# A helical minibinder against an HPr family phosphocarrier protein

The target is an HPr family phosphocarrier protein from Caproiciproducens.

Target sequence: MVQVRVMDRNGLHARPASRIAGIALAHPGAVYLEKDGVRCNAKKVMEIMGFNFIYGDLVSVIAPGRSGDQVEKSIGSVIMSSEDH

Starting binder sequence: SLDEYYDMLFDVLDELIEDLKKAKKADKKAKKKIIKEFKDLKKEAKKDKKKKAGKKDIEKLGEKLTKLVLKYWKAVN

This is the structural model for those sequences.
Amino acid sequence: MVQVRVMDRNGLHARPASRIAGIALAHPGAVYLEKDGVRCNAKKVMEIMGFNFIYGDLVSVIAPGRSGDQVEKSIGSVIMSSEDH
Amino acid sequence: SLDEYYDMLFDVLDELIEDLKKAKKADKKAKKKIIKEFKDLKKEAKKDKKKKAGKKDIEKLGEKLTKLVLKYWKAVN
């Protein structure tokens, strides 16, 4: 599990949400984002968008199983990124 | 609401089309094909919105989008 804050002032909007979904989809195992004890499926870009992850939210990235820690770190890096301007 | 769903969907489709157009490392033929698939999905979504399509139609759009997001990510990465 990796826990990070959303650092993009526009939240996990279409571009970061799609990058997260792309990384998750390339991974064979399950991948979740979790906020306030509620999970969404990180392989579903529309679920990420509908979850409304906003600037400053504390988000857990959960990829159980083999090589999940690499996926967690990669997605965590996207969540912490800011798309300037 | 259903209007919010379609708004988000169109935002995703438009953004990914633009990213594909700007991607310099991706194969030109592959980009054009994937862009066409995204545009076709956008056209399907517009028809579904106009018809006030039901839950099964929305699930079908989501499944198609999921497959295209993976193609997008592989093409730009």
């Amino acid at each position: 599990m990796v826990q990070v804050r959303v650092m993009d002032r526009n939240g996990l909007h279409a571009r970061p949400a799609s990058r997260i979904a792309g990384i998750a989809l390339a991974h064979p195992g399950a991948v979740y984002l979790e906020k306030d004890g509620v999970r969404c499926n990180a392989k579903k870009v529309m679920e990420i968008m509908g979850f409304n992850f906003i600037y400053g939210d504390l988000v857990s990235v959960i990829a159980p199983g083999r090589s999940g820690d690499q996926v967690e770190k990669s997605i965590g890096s996207v969540i912490m990124s800011s798309e300037d301007h | 609401s259903l209007d919010e769903y379609y708004d988000m969907l169109f935002d995703v489709l438009d953004e990914l089309i633009e990213d594909l157009k700007k991607a310099k490392k991706a194969d030109k033929k592959a980009k054009k094909k994937i862009i066409k698939e995204f545009k076709d999905l956008k056209k399907e979504a517009k028809k579904d919105k106009k018809k006030k399509a039901g839950k099964k139609d929305i699930e079908k759009l989501g499944e198609k989008l999921t497959k295209l997001v993976l193609k997008y990510w592989k093409a730009v990465n």

All structures and binding outcomes described here come from computation, and none has been measured.

## Around target Met46 and Leu25

The first variant applies Y5K+D27K+T66L+K67A to the starting binder, which is the initial template. Binder Tyr5 rests on target Met46 and Thr66 on target Leu25, while Asp27 and Lys67 make no lasting contact. The variant is predicted to impair binding severely. Leu66 reaches target Leu25 and Lys44, but Lys5 only grazes Met46. Loss of the aromatic cover over this methionine may contribute, as may the added bulk at 66.

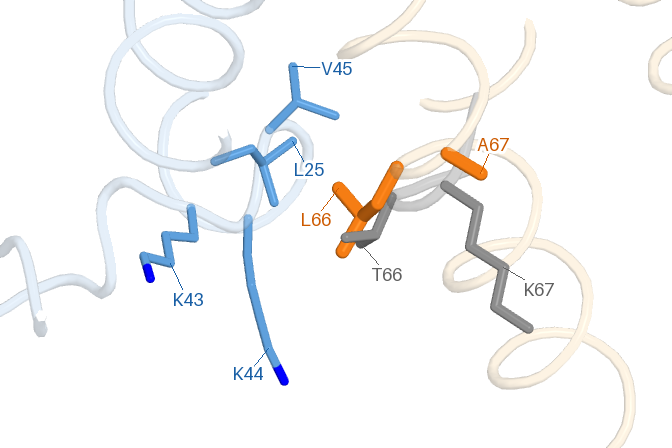
T66L and K67A near target Leu25, Lys43, Lys44 and Val45, with old side chains gray, new ones orange and target residues blue. Each close-up shows one of several predicted models, with close polar atoms joined by dashes; the text counts only contacts that most of the models share.

E4K+Y5Q+E63D+V69I again replaces Tyr5, along with two glutamates that lack steady contacts and Val69, which lies against target Ala21 and Leu25. The modelled interface deteriorates. Ile69 extends to target Val45 and Asp63 forms a salt bridge with target Lys44, yet Gln5 scarcely meets Met46. The missing ring may outweigh these gains.

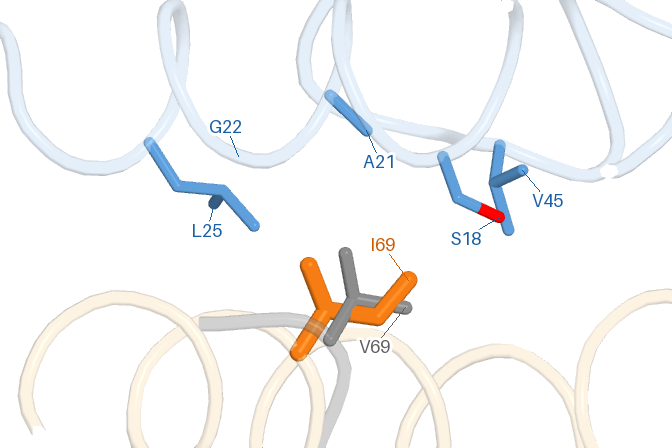
V69I beside target Ala21, Leu25 and Val45.

In L13I+E15V+T66S+V69I, binder Leu13 has no target partner, Glu15 touches target Ala14 and pairs with Arg15, and Thr66 and Val69 share target Leu25. The combination is predicted to be beneficial and becomes the template. Ile69 again reaches Val45, and Ser66 hydrogen-bonds to the backbone of target Lys43. Val15 leans on Arg15, which gains a salt bridge from binder Glu18. Binder Asp11 and Leu70 also pick up target Ala14 and Ala26, respectively. Fuller nonpolar packing is a plausible cause, although no substitution can be credited alone.

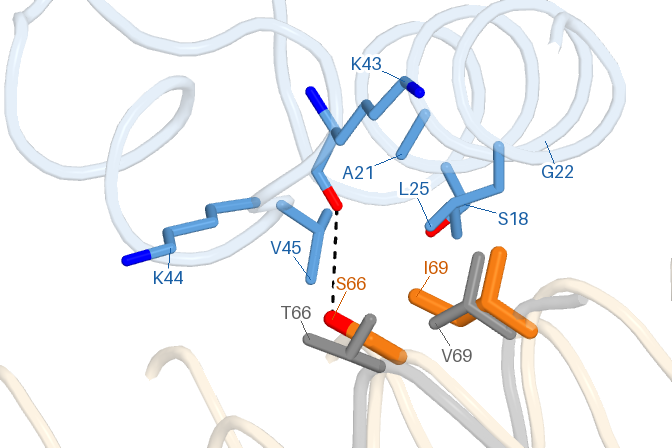
V69I and T66S with target Ala21, Leu25, Lys43 and Val45.

## The patch formed by target Ala14, Val45, Met46 and Met49

M8T+V15E+L65V alters binder Met8, which spans target Met46 and Met49, Val15 beside target Arg15, and Leu65, which covers target Val45 and Met46. The result is computed to be unfavorable. Thr8 keeps both methionines, but Val65 leaves Met46 and only brushes Val45, suggesting that it is too short. Glu15 forms no salt bridge, and the one from Glu18 disappears.

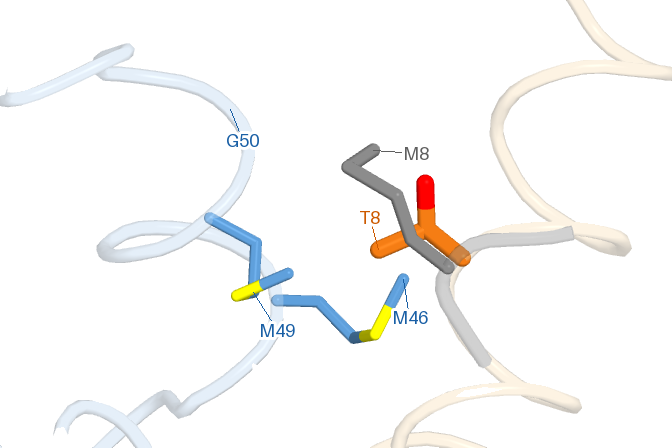
M8T facing target Met46, Met49 and Gly50.

Binder Val12 nestles among target Ala14, Val45 and Met49. V12F+E18K+I69L+W73N changes it together with Glu18, the partner of target Arg15, Ile69, and Trp73, which lies over target Arg19, Gly22 and Ile23. This set is predicted to be deleterious. Phe12 adds Met46, but Leu69 retains only Val45, Lys18 loses the salt bridge, and Asn73 trades the ring's packing for a hydrogen bond to the backbone of target Ser18. Neighboring contacts also lapse, perhaps because the larger Phe12 displaces the helix.

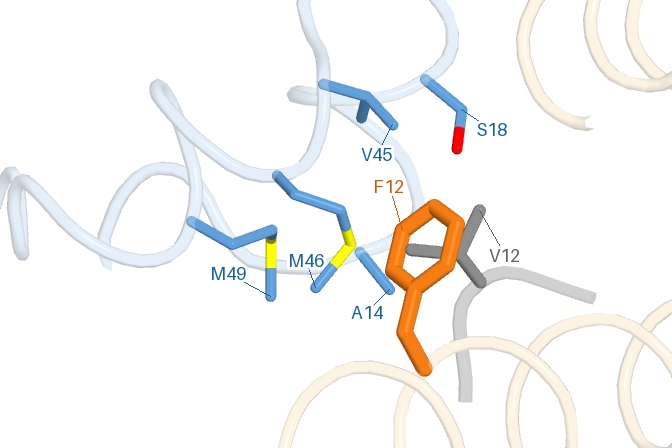
V12F among target Ala14, Val45, Met46 and Met49.

Y5L+M8E+D11S replaces two binder residues that contact target Met46, plus Asp11 beside target Ala14. It is predicted to impair binding. Leu5 hardly reaches Met46, Glu8 holds only Met49, and Ser11 draws back from Ala14. A carboxylate is probably a poor match for the methionines, and leucine does not appear to reproduce the reach of tyrosine.

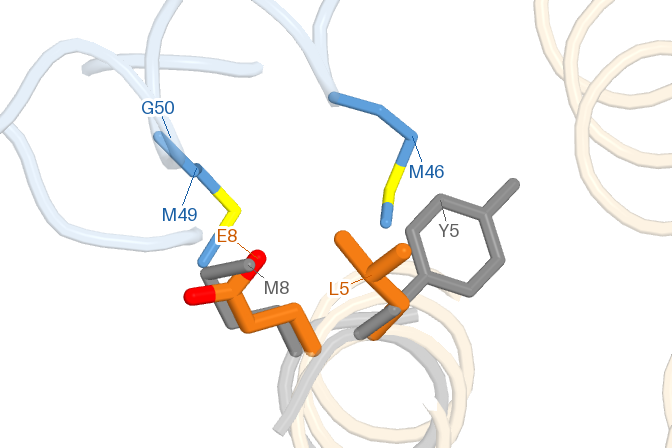
M8E and Y5L near target Met46, Met49 and Gly50.

## Target Val45 and its surroundings

V12A+V15I+E18D+I69V shortens binder Val12 and Ile69, both in contact with target Val45, and alters the two residues at 15 and 18 that meet target Arg15. The modelled interface deteriorates sharply. Ala12 touches only Met49, Val69 gives up Leu25 while meeting target Ser18, and Asp18 makes no salt bridge. Ile15 gains Ala14, but the nonpolar center is probably left underfilled.

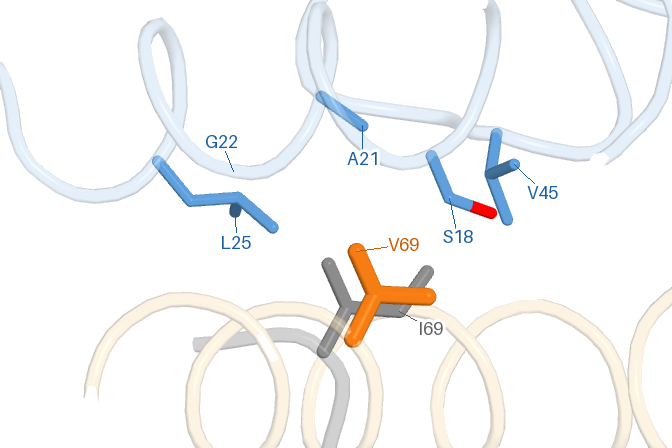
I69V with target Ser18, Ala21, Leu25 and Val45.

With M8A+V12S+I69L, the binder changes Met8 on the target methionines, Val12 at the center, and Ile69 across target Ala21, Leu25 and Val45. The effect is computed to be strongly unfavorable. Leu69 preserves those partners, whereas Ala8 loses Met46 and Ser12 exchanges its nonpolar contacts for a hydrogen bond to target Ser18. That bond seems a poor return for the surface uncovered.

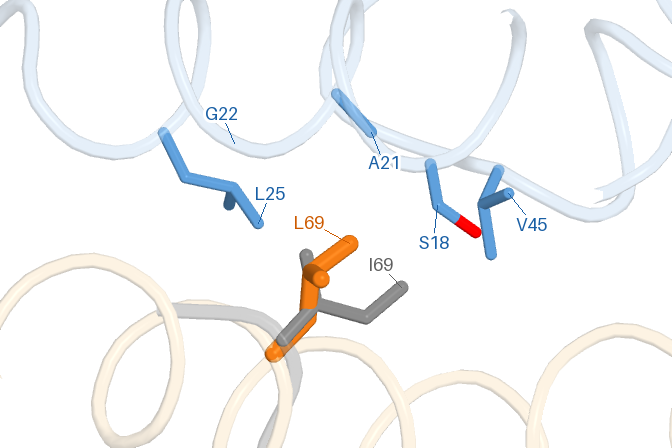
I69L against target Ala21, Leu25 and Val45.

Y5F+V15I+S66W acts on binder Tyr5 at target Met46, Val15 at target Arg15, and Ser66, which touches target Leu25 and bonds to the Lys43 backbone. It is predicted to be highly deleterious. Phe5 and Ile15 keep their predecessors' partners, while Trp66 stays on Leu25 without the hydrogen bond. Together with the earlier Leu66 variant, this suggests that the site has little tolerance for bulk.

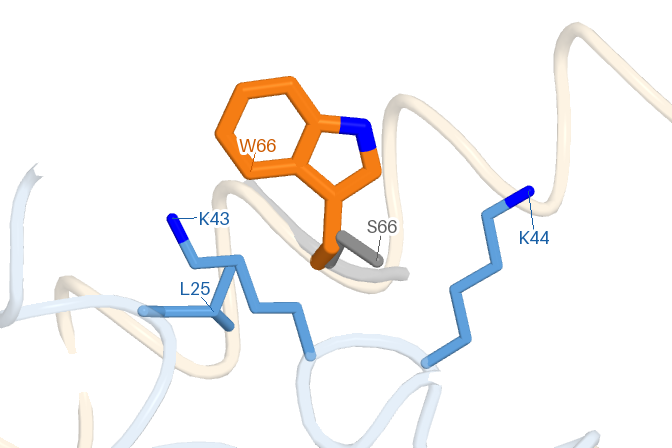
S66W next to target Leu25, Lys43 and Lys44.

## From target Gly22 and Ile23 to the methionines

Of the binder residues changed in A30D+Y72H+W73H, only Trp73 contacts the target, at Arg19, Gly22 and Ile23. The modelled interface improves, and this variant is carried forward as the template. His73 keeps Gly22 and Ile23 but leaves Arg19, while Asp30 and His72 have no steady partners. A compact ring may suit the surface over glycine, but the contacts do not explain the gain.

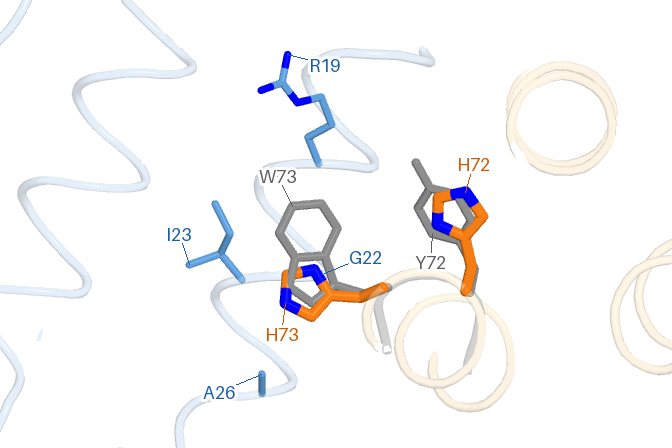
W73H and Y72H near target Arg19, Gly22, Ile23 and Ala26.

M8R+V15A+L16F+L70I involves binder Met8 on the target methionines, Val15 on target Arg15, Leu16 on target Ser18, and Leu70 on target Leu25 and Ala26. The variant is predicted to impair binding greatly. Arg8 loses Met46, Ala15 shifts to Ala14, Phe16 finds no partner and Ile70 loses Ala26. Unchanged Ser66 and Ile69 also part from Leu25, so the binder may be seated differently across both contacting helices.

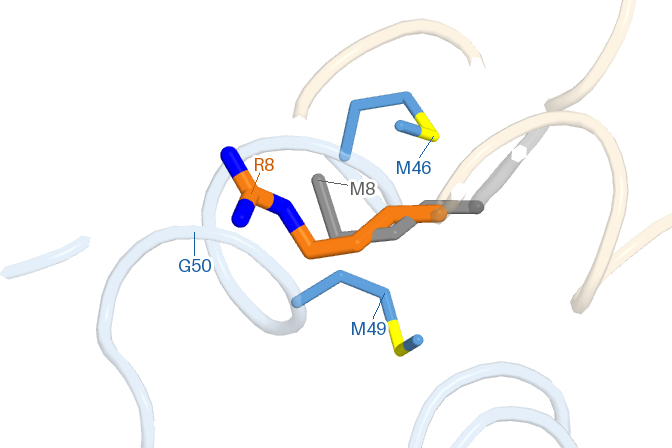
M8R beside target Met46, Met49 and Gly50.

I69L+L70M+H73Y is confined to the binder's third helix, where the original residues cover target Ala21 to Ala26 and Val45. It is computed to be unfavorable. Each replacement keeps its partners, Tyr73 adds Ala26, and only the contact of Ser66 with Leu25 is lost. Side-chain shape may matter here in ways that the contacts do not reveal.

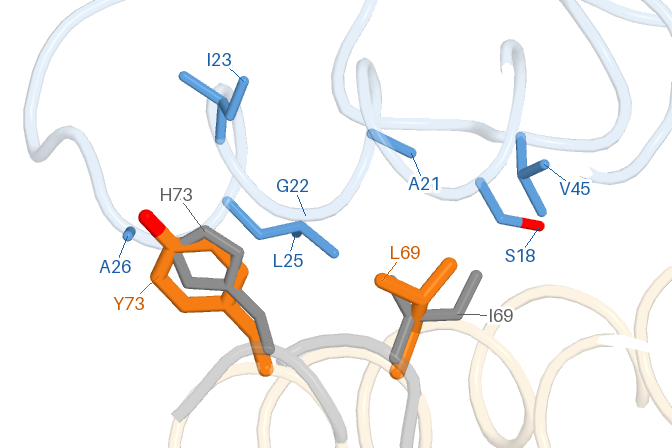
I69L and H73Y with target Ala21, Gly22, Ile23, Leu25, Ala26 and Val45.

## The periphery and target Arg15

A23S+K51A+D57A changes binder residues in a loop and in the second and third helices, none in steady contact with the target. It is predicted to be neutral, and the template stays. The replacements make no contacts either, which probably accounts for the tolerance.

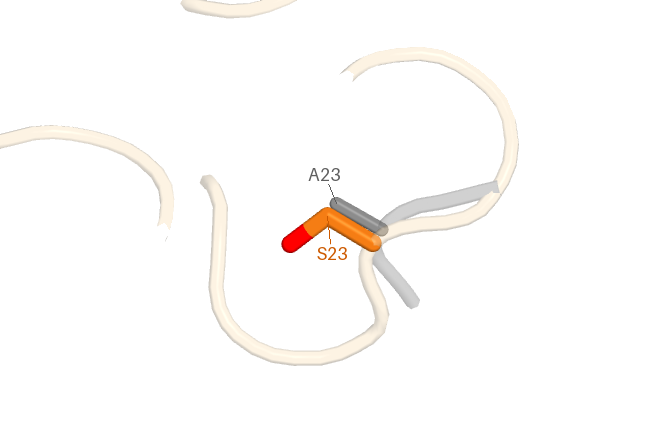
A23S, with no target residue near enough to be drawn.

In E18D+L70M+H73Q, binder Glu18 starts out paired with target Arg15, Leu70 against target Leu25 and Ala26, and His73 over target Gly22 and Ile23. The modelled interface deteriorates. Asp18 maintains the salt bridge, but Met70 loses Ala26 and Gln73 loses Ile23. Thinner coverage of this target helix is the likelier cause.

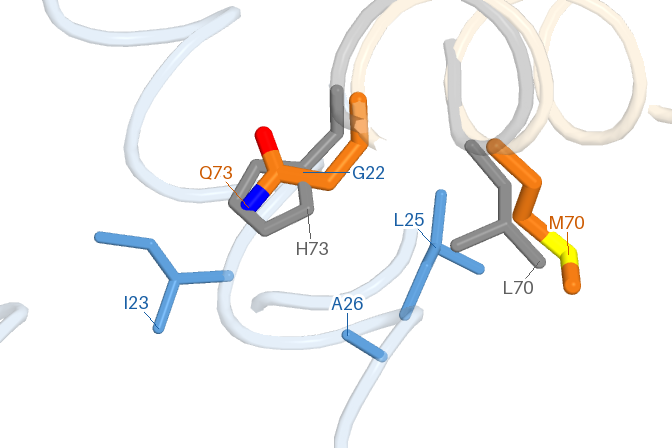
H73Q and L70M facing target Gly22, Ile23, Leu25 and Ala26.

L9Y+E18K+D19E replaces binder Leu9, a neighbor of target Met46, and the two acids paired with target Arg15. Predicted binding is essentially unchanged, so the template is retained. Tyr9 stays on Met46, Lys18 loses its salt bridge and Glu19 keeps one. The hydrogen bond from Ser66 to the target Lys43 backbone, absent in the current template, reappears. One acidic partner may be enough for Arg15.

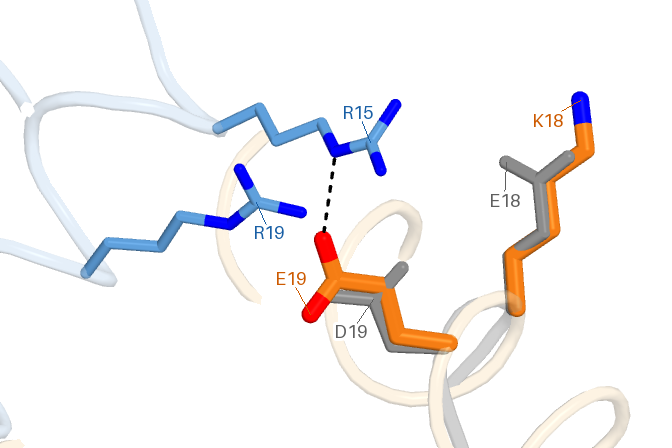
D19E and E18K near target Arg15 and Arg19.

V12K+E18D+D19N+L65E alters both acids at target Arg15, along with binder Val12 and Leu65, which flank target Val45. The combination is predicted to be severely deleterious. The model cannot place this binder reliably, so no new contacts can be assigned. The likely difficulty is the cost of burying charges against a nonpolar patch.

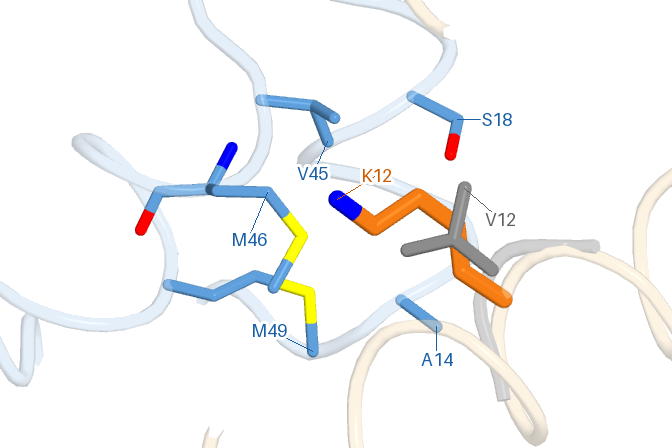
V12K laid onto the template's pose, among target Ala14, Val45, Met46 and Met49.

## The interface as a whole

The best design carries L13I+E15V+T66S+V69I and A30D+Y72H+W73H. It is predicted to bind better than the starting binder, and its interface is modelled with confidence.

Final binder sequence: SLDEYYDMLFDVIDVLIEDLKKAKKADKKDKKKIIKEFKDLKKEAKKDKKKKAGKKDIEKLGEKLSKLILKHHKAVN

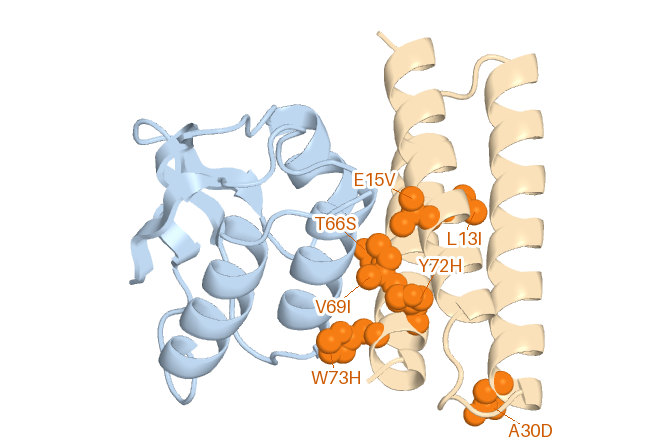
The final complex, with the target pale blue, the binder pale orange and side chains that differ from the start as orange spheres.

Because substitutions always come in groups, preferences at single positions remain inferences. The predictions favor nonpolar coverage of target Ala14, Val45, Met46 and Met49 by binder Tyr5, Met8, Leu9, Val12 and Leu65, with tyrosine also tolerated at 9. Along target Ala21 to Ala26, they favor a small residue such as serine at binder position 66, branched isoleucine at 69, leucine at 70 and a compact histidine ring at 73. Target Arg15 is well served by Val15 and an acid at binder position 19, while the acid at 18 appears dispensable. Binder Leu16 covers target Ser18.

The predictions disfavor charged, polar or shortened side chains in the nonpolar center, bulk at binder positions 12 and 66, and new polar bonds gained at the expense of packing.